# A nanobody against a glutathione S-transferase domain-containing protein

The target is a glutathione S-transferase domain-containing protein from Coriobacteriales.

Target sequence: MTLYYLPTCPHCHRVINWIEAHGLTNRFNFVDASSDSSAQEALFQASSEGSVPCLVTPEGRAIVGDTPIIEYLETQNA

Starting nanobody, numbered sequentially along the chain: EVQLVESGGGLVQAGGSLRLSCVASGIILEDYIIAWYRQPPGNERDWVATILGGTIRYADSVKGRFTVSRDNAKNTLYLQMNSLEPEDTATYYCWDNQNRIWGQGTLVTVSS

Structure prediction before any mutation:
């Protein structure tokens, strides 16, 4: 799974901290959306409005927002 | 403390142009995902455009008519609106996605 984030984003850190606390870090590709123009374009491709955090599932579904992402991950780990 | 202040709204005739400003304090705009939204009278806020770094994305309804730019020295985001139509009438807001902060808004009225 891919998680788009920004280093300055508190809501992104909430998701990352949840993932780390659950020992799932190696299940994710973490992309700093500000790192270059390719990463910026990838965020806009995944999230049409360009919001972070944005999770792209293995099926290609985009989930935007810390609360919806954590809720999704909880259903996957239940 | 993060604050966004929009200005530049007013009354304009259809076919006209207007430029809005969003002045930021407490953040450096270049490092943040910043968006323009608008709220037509009696309706929900609609997404207009988003900028991150050098990449800009527009809603289909405004492509080709609206242009976003940023002046990093002034820490100011601009929305250049051309070929305005009555349906562009709305309060326009600047949005900081990371801190979830809205500006106070600036009213744009487009008369037919």
């Amino acid at each position: 799974m891919t998680l788009y984030y920004l280093p300055t984003c508190p809501h992104c850190h909430r998701v990352i901290n949840w993932i780390e606390a659950h020992g799932l870090t190696n299940r994710f590709n973490f992309v700093d959306a500000s790192s270059d123009s390719s990463a910026q374009e990838a965020l806009f491709q995944a999230s049409s409005e360009g919001s972070v955090p944005c999770l792209v599932t293995p099926e290609g579904r985009a989930i935007v927002g810390d609360t919806p992402i954590i809720e999704y991950l909880e259903t996957q780990n239940a | 403390e993060v604050q966004l202040v929009e200005s530049g709204g007013g009354l304009v005739q259809a076919g006209g142009s207007l430029r809005l400003s969003c002045v930021a304090s407490g953040i450096i705009l270049e490092d943040y995902i910043i968006a323009w939204y608008r709220q037509p009278p009696g309706n929900e806020r609609d997404w207009v455009a988003t900028i991150l770094g050098g990449t800009i994305r527009y809603a289909d309804s405004v492509k080709g008519r609206f242009t976003v730019s940023r002046d990093n020295a002034k820490n100011t985001l601009y929305l250049q609106m051309n070929s305005l139509e009555p349906e562009d009438t709305a309060t326009y807001y600047c949005w900081d996605n990371q801190n979830r902060i809205w500006g106070q808004g600036t009213l744009v009225t487009v008369s037919s």

Every structure and every verdict on binding here is a computed prediction, not a measurement.

## Around the target's Phe44 and Thr8

What happens when the binder's CDR2 takes the mutation leucine 52 to valine? The leucine rests against the target's Leu6, Ala33, Gln40 and Phe44. Predicted binding is essentially unchanged, and the starting design remains the current lead. The valine lets go of Leu6 and Ala33, keeps Gln40 and Phe44, and picks up Leu43. A shorter branched side chain seems to cover this largely nonpolar patch about as well.

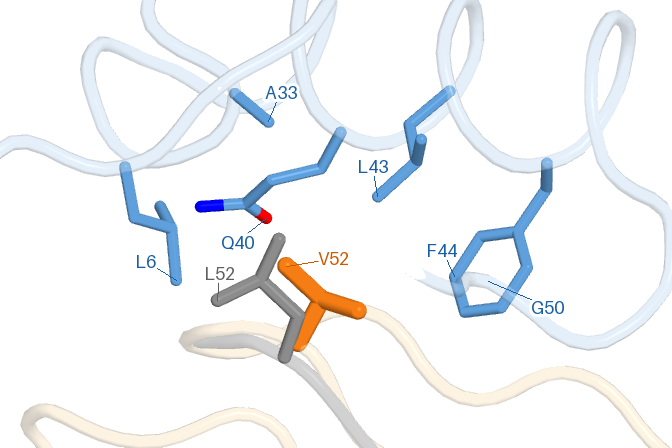
Leucine 52 to valine near the target's Leu6, Gln40, Leu43 and Phe44, with the old side chain gray, the new one orange and target residues blue. Dashes in these pictures mark polar contacts in a single prediction; the text goes by what most predictions agree on, which may be fewer bonds.

How does the same site respond to leucine 52 to alanine? Again the side chain being replaced is the one touching the target's Leu6, Ala33, Gln40 and Phe44. The modelled interface deteriorates sharply, and the nanobody can no longer be placed with confidence. A lone methyl group probably leaves too much of the patch uncovered, so the leucine stays.

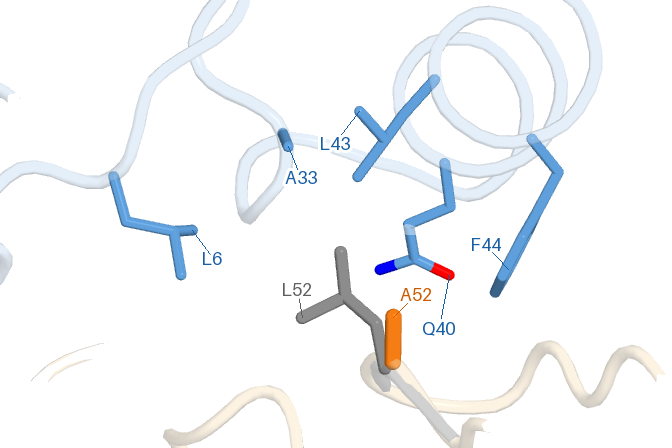
Leucine 52 to alanine, with the target's Leu6, Ala33, Gln40 and Phe44.

What if leucine 52 to valine is paired with glutamine 98 to asparagine? While Leu52 covers the Phe44 patch, Gln98 in CDR3 hydrogen-bonds to the target's Thr8 and lies against its Leu6 and Cys9. Predicted binding is much stronger, and this double mutant becomes the current lead. The binder's Val52 touches Ala33, Gln40 and Phe44, and its Asn98 keeps Thr8 and Cys9 while releasing Leu6. The backbone of the binder's Asp31 also gains a hydrogen bond to Thr8.

Since valine alone made little difference, the asparagine is the likely source of the gain, though it may need the valine beside it. It offers the same amide on a shorter stalk, which may let CDR1 settle closer to the target.

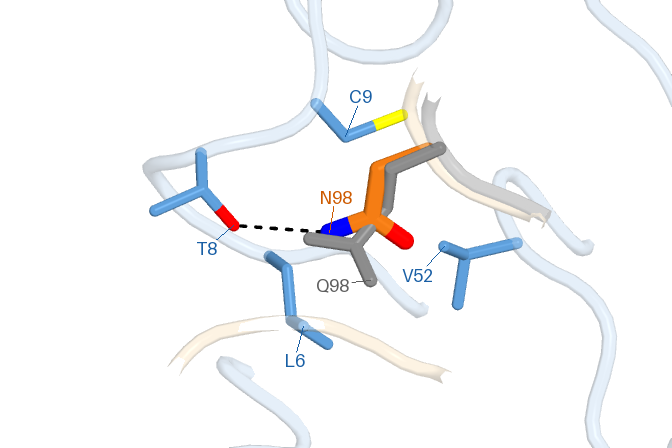
Glutamine 98 to asparagine, with the target's Leu6, Thr8, Cys9 and Val52.

## The target's His11, Asp66 and central loop

What follows from arginine 100 to methionine? This CDR3 arginine lies against the target's His11, hydrogen-bonds to it, and forms a salt bridge with the target's Asp66. The step leaves predicted binding far weaker and is not kept. Methionine still touches His11, but both polar interactions are gone. It has much of arginine's length and none of its charge, which suggests that reach alone is insufficient here.

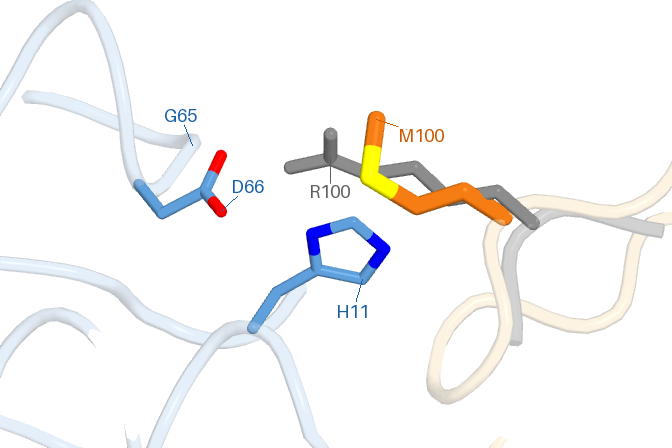
Arginine 100 to methionine, with the target's His11, Gly65 and Asp66.

Suppose the binder takes isoleucine 33 to valine together with valine 52 to tyrosine: how does it fare? Ile33, in CDR1, contacts the target's Leu6 and the target's own Val52, while the binder's Val52 sits by Ala33, Gln40 and Phe44. There is a large deterioration in the modelled interface, and neither mutation is carried forward. No reliable arrangement of the complex emerges. A tyrosine ring could crowd a space that suits leucine or valine, but the two changes cannot be judged separately.

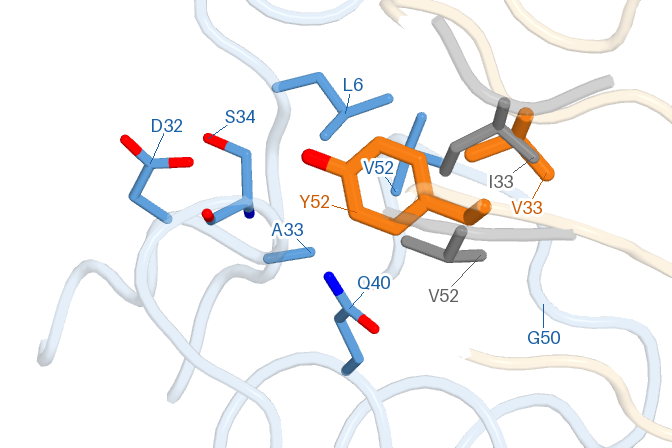
Valine 52 to tyrosine and isoleucine 33 to valine, with the target's Leu6, Ala33, Gln40 and Val52.

What does arginine 100 to leucine do? The arginine is still engaged with the target's His11 and Asp66. Once more predicted binding is much weaker, and the current lead stands. Like methionine, leucine keeps only a nonpolar contact with His11. Straight or branched, a hydrophobic side chain gives the Asp66 carboxylate no partner, which plausibly accounts for both results.

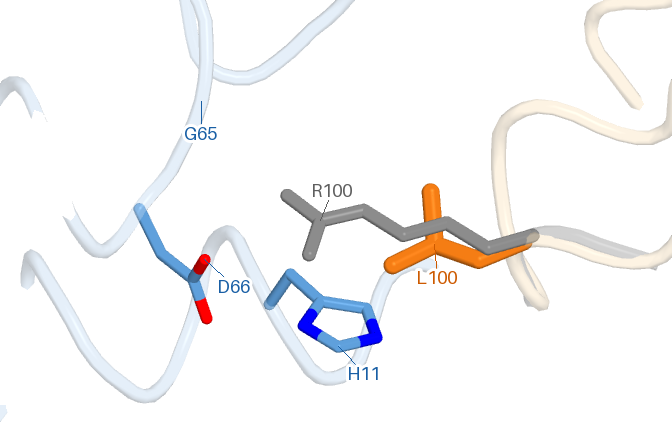
Arginine 100 to leucine, with the target's His11, Gly65 and Asp66.

How about threonine 50 to tryptophan with arginine 100 to glutamine? The binder's Thr50, in CDR2, touches the target's Phe44 and Glu49 and hydrogen-bonds to the Glu49 backbone, while Arg100 holds His11 and Asp66. The modelled interface deteriorates severely, leaving no dependable binding position, and the pair is dropped. Tryptophan is far bulkier than threonine and lacks its hydroxyl, and glutamine cannot make a salt bridge. Either change could be responsible.

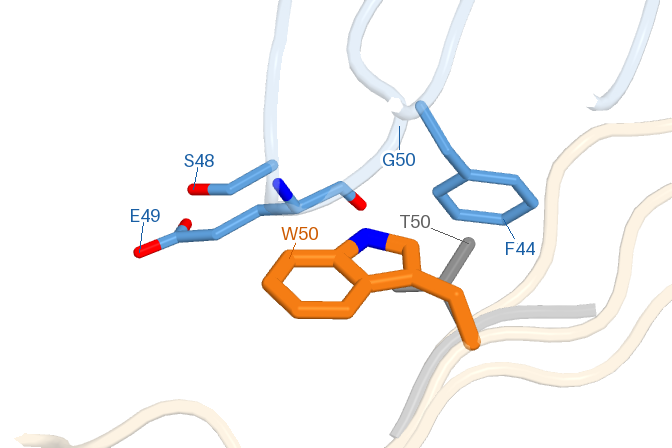
Threonine 50 to tryptophan, laid onto the earlier design's pose, with the target's Phe44, Ser48, Glu49 and Gly50.

What comes of isoleucine 33 to serine? The isoleucine makes nonpolar contacts with the target's Leu6 and Val52. Predicted binding is stronger, and the serine joins the current lead. In place of those contacts, Ser33 hydrogen-bonds to the backbone of the target's Gly50, and the binder's Asn97 gains a hydrogen bond to the target's Ser51.

Some interactions go: the binder's Val52 leaves Ala33, Asn97 loses its bond to the backbone of the target's Val52, and Arg100 loses its bond to His11. A glycine leaves the loop backbone exposed, and a small hydroxyl that can reach it appears to be worth this trade.

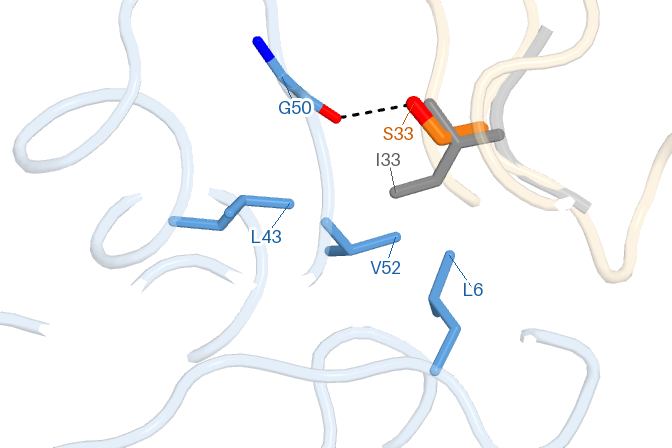
Isoleucine 33 to serine, with the target's Leu6, Leu43, Gly50 and Val52.

Across the same target loop, what is the effect of asparagine 97 to arginine? This CDR3 asparagine sits against the target's Ser51 and hydrogen-bonds to it. Predicted binding becomes far weaker, so Asn97 stays. The model yields no trustworthy complex from which to read new contacts. Although the target's acidic Glu49 is nearby, arginine may simply be too long for a place where a compact amide meets the loop.

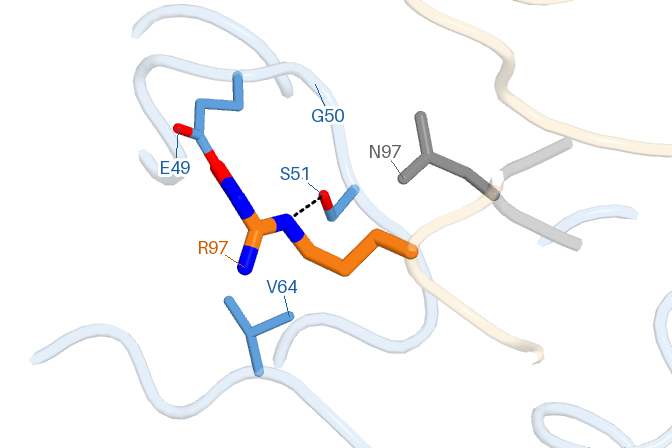
Asparagine 97 to arginine, with the target's Glu49, Gly50, Ser51 and Val64.

## The rim beside the target's Gln40

What does glycine 54 to aspartate change? This CDR2 glycine only grazes the target's Gln40. The modelled interface holds about level, and the current lead keeps its glycine. Aspartate is just as marginal a neighbour to Gln40, so its charge presumably faces mostly solvent.

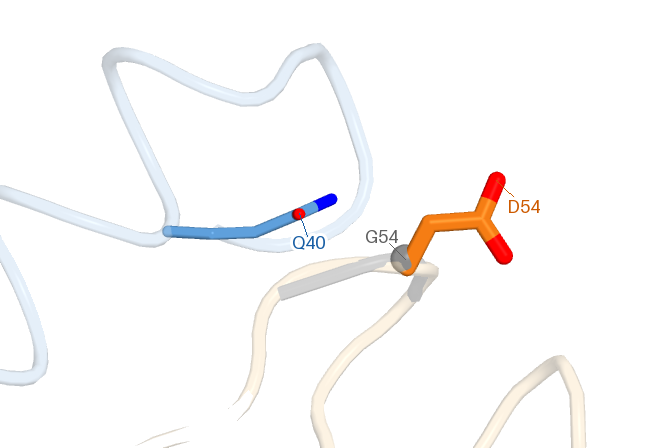
Glycine 54 to aspartate, with the target's Gln40.

And glycine 54 to asparagine, replacing that same glancing contact with Gln40? Predicted binding again shows no real change, and the mutation is not adopted. Asparagine hardly reaches Gln40 either. Elsewhere, a salt bridge between the binder's Arg57 and the target's Glu41 disappears without evident cost, hinting that it contributes little.

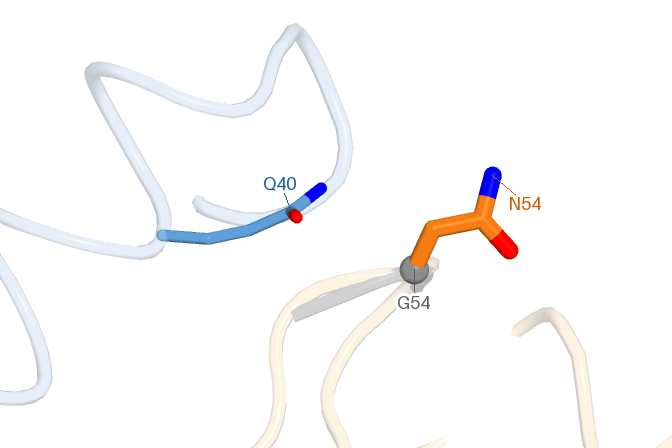
Glycine 54 to asparagine, with the target's Gln40.

## Where the binder's three loops meet the target

What results from serine 33 to threonine combined with asparagine 97 to glycine? The binder's Ser33 bonds to the backbone of the target's Gly50, and its Asn97 to the neighbouring Ser51. The modelled interface deteriorates greatly, no convincing placement remains, and both mutations are discarded. Threonine keeps a hydroxyl but adds a methyl group, while glycine removes the amide and makes CDR3 more flexible. Disturbing both holds on one target loop may be too much, although their shares of the loss are unknown.

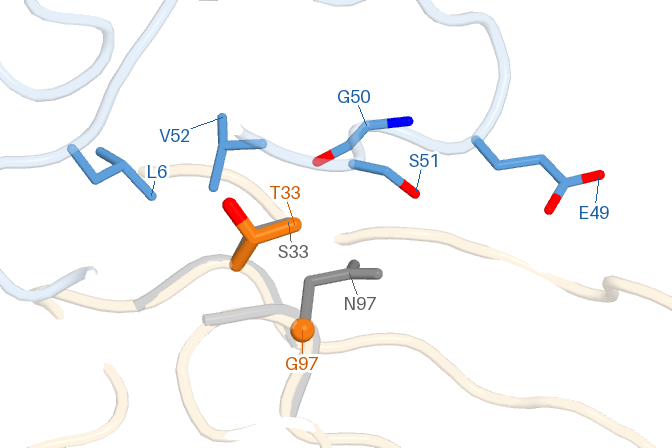
Asparagine 97 to glycine and serine 33 to threonine, laid onto the earlier design's pose, with the target's Leu6, Gly50, Ser51 and Val52.

Where do glycine 53 to aspartate and arginine 100 to phenylalanine take the design? The binder's Gly53 merely brushes the target's Gln40, whereas Arg100 touches His11 and pairs with Asp66. Predicted binding is far weaker, the position of the nanobody becomes uncertain, and the current lead is unchanged. Losing the charge at position 100 would fit the methionine and leucine results, but Asp53 may do harm of its own.

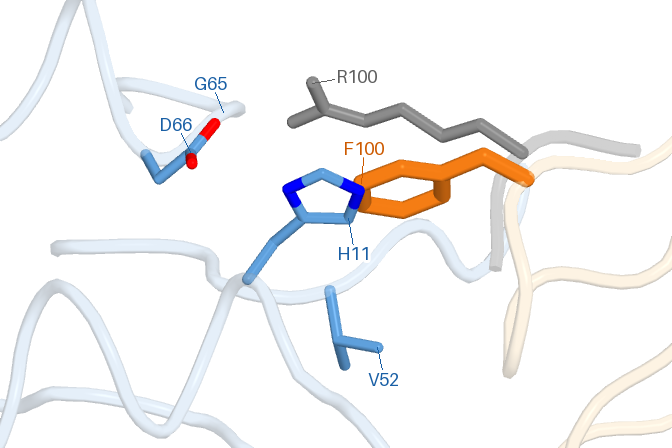
Arginine 100 to phenylalanine, laid onto the earlier design's pose, with the target's His11, Val52, Gly65 and Asp66.

What about asparagine 98 to serine? The asparagine hydrogen-bonds to the target's Thr8 and touches its Cys9. This step gives weaker predicted binding, and Asn98 is retained. Serine still meets Cys9 but makes no bond to Thr8. The binder's Asn97 switches its hydrogen bond from Ser51 to the backbone of the target's Val52, and Arg100 regains its bond to His11, without making up the loss. Glutamine and asparagine both reach Thr8, so serine is probably too short.

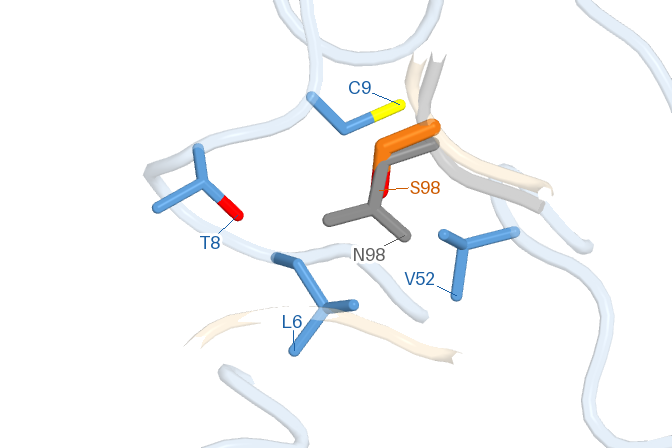
Asparagine 98 to serine, with the target's Leu6, Thr8, Cys9 and Val52.

How does the interface take serine 33 to tyrosine? The serine's hydroxyl bonds to the backbone of the target's Gly50. The modelled interface deteriorates by a wide margin, with no credible docked structure, and the serine stays. Tyrosine has a hydroxyl too, but at the far end of a large rigid ring, which probably cannot fit so close to the loop.

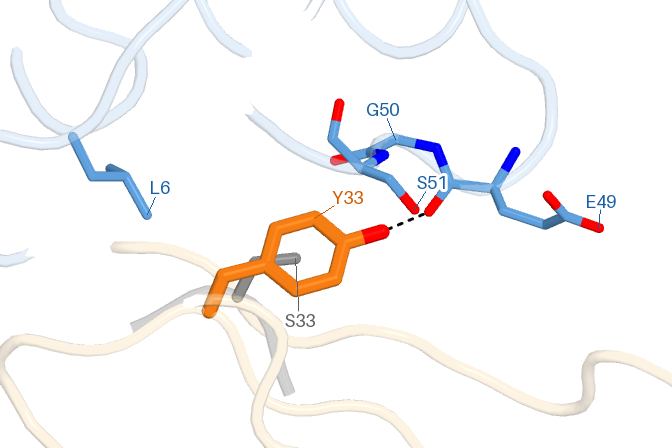
Serine 33 to tyrosine, with the target's Leu6, Glu49, Gly50 and Ser51.

What happens with asparagine 97 to aspartate and asparagine 98 to leucine together? These CDR3 neighbours hydrogen-bond to the target's Ser51 and Thr8 respectively, and Asn98 also touches Cys9. Much weaker binding is predicted, the complex cannot be modelled with assurance, and neither mutation is kept. Both replacements roughly preserve size, which points toward chemistry: aspartate swaps a hydrogen-bond donor for a negative charge, and leucine's side chain cannot hydrogen-bond. This step cannot say which matters more.

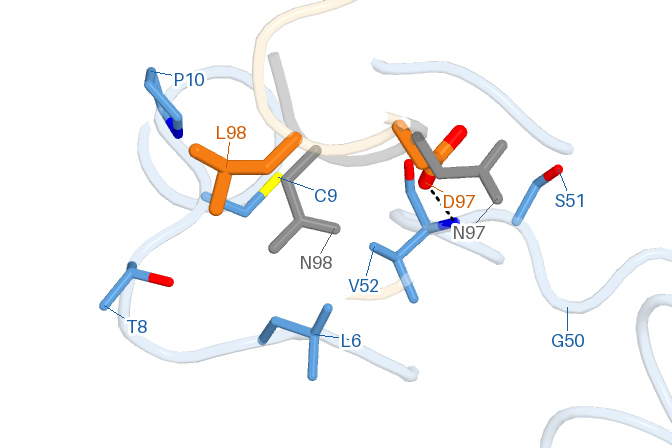
Asparagine 98 to leucine and asparagine 97 to aspartate, with the target's Thr8, Cys9, Ser51 and Val52.

What is the outcome of arginine 57 to tyrosine alongside arginine 100 to lysine? The binder's Arg57, in CDR2, lies against the target's Phe44 and forms a salt bridge with its Glu41, while Arg100 meets His11 and Asp66. The modelled interface suffers a large deterioration, and both arginines remain in the current lead. With no well-defined complex to inspect, the contacts cannot explain the loss or divide it between the mutations.

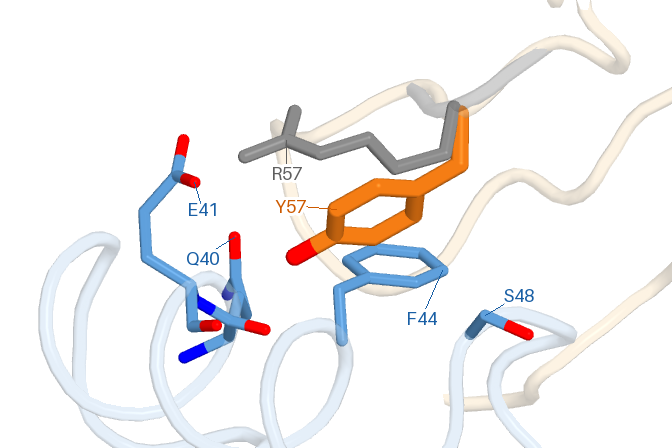
Arginine 57 to tyrosine, laid onto the earlier design's pose, with the target's Gln40, Glu41, Phe44 and Ser48.

What, then, does arginine 100 to lysine do by itself? It replaces the side chain that touches the target's His11 and pairs with Asp66. Predicted binding is weaker, though less drastically than with the pair, and the arginine stays. Lysine keeps the His11 contact but hydrogen-bonds to the backbone of the target's Val52 instead of bridging to Asp66. Positive charge alone seems insufficient, and arginine's longer reach and broad guanidinium group may be what spans this site. The milder loss also suggests that Tyr57 added to the damage in the previous step.

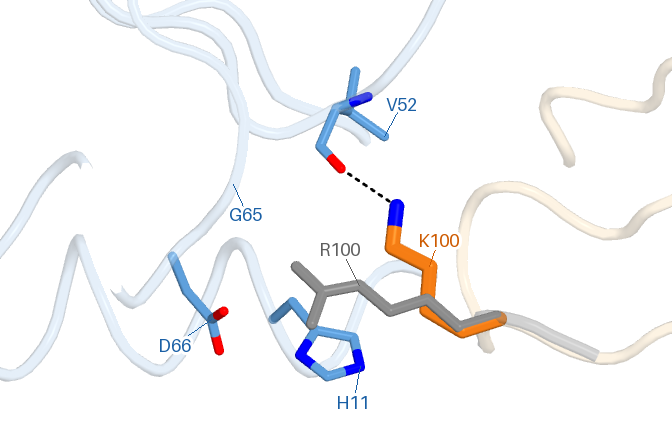
Arginine 100 to lysine, with the target's His11, Val52, Gly65 and Asp66.

What does CDR1 make of tyrosine 32 to histidine? The binder's Tyr32 leans on the target's Thr8. The modelled interface improves, and the histidine enters the current lead. His32 keeps the Thr8 contact, while Asn97 recovers its hydrogen bond to the backbone of the target's Val52 and Arg100 recovers its bond to His11. The smaller ring may let the loops seat more comfortably. However, those same bonds appeared in the less favorable Ser98 variant, so they do not fully explain the gain.

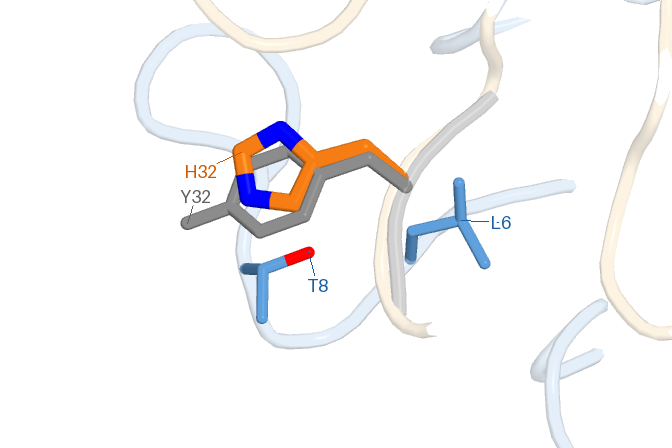
Tyrosine 32 to histidine, with the target's Leu6 and Thr8.

## The whole interface

That last variant is the best design overall, with a confidently modelled interface and far stronger predicted binding than the start. It carries tyrosine 32 to histidine, isoleucine 33 to serine, leucine 52 to valine and glutamine 98 to asparagine.

Final nanobody: EVQLVESGGGLVQAGGSLRLSCVASGIILEDHSIAWYRQPPGNERDWVATIVGGTIRYADSVKGRFTVSRDNAKNTLYLQMNSLEPEDTATYYCWDNNNRIWGQGTLVTVSS

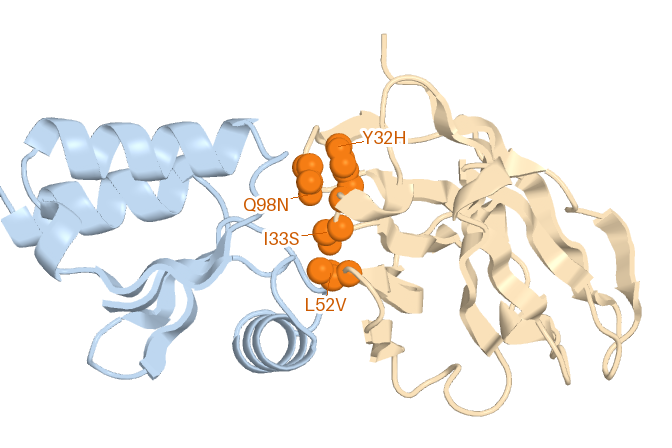
The whole final complex, with the target pale blue, the binder pale orange and the side chains that differ from the start as orange spheres.

So what does this target want from a binder? The predictions favor compact polar side chains against its loops. Around the target's Thr8 and Cys9, that means the binder's Asn98 and His32, supported by the backbone of Asp31. Along the target's Gly50, Ser51 and Val52, it means the binder's Ser33 and Asn97. At the target's His11 and Asp66, they favor arginine at binder position 100, where even lysine falls short.

The target's helical patch around Gln40 and Phe44 suits a medium branched hydrophobic residue, valine or leucine, at binder position 52. The binder's Thr50, Thr55 and Arg57 also line this patch, and its framework Tyr37 and Trp47 meet the target's Glu49, though none of these was changed alone. Position 54 tolerates aspartate or asparagine without predicted benefit.

The predictions argue against alanine at binder position 52, tyrosine at 33, arginine at 97, serine at 98, and any loss of the salt bridge from position 100. Large aromatic residues at 50, 52 and 57 also warrant caution, though they appeared only in paired mutations. Overall, the models favor side chains just long enough to reach their partners, with the chemistry to match them.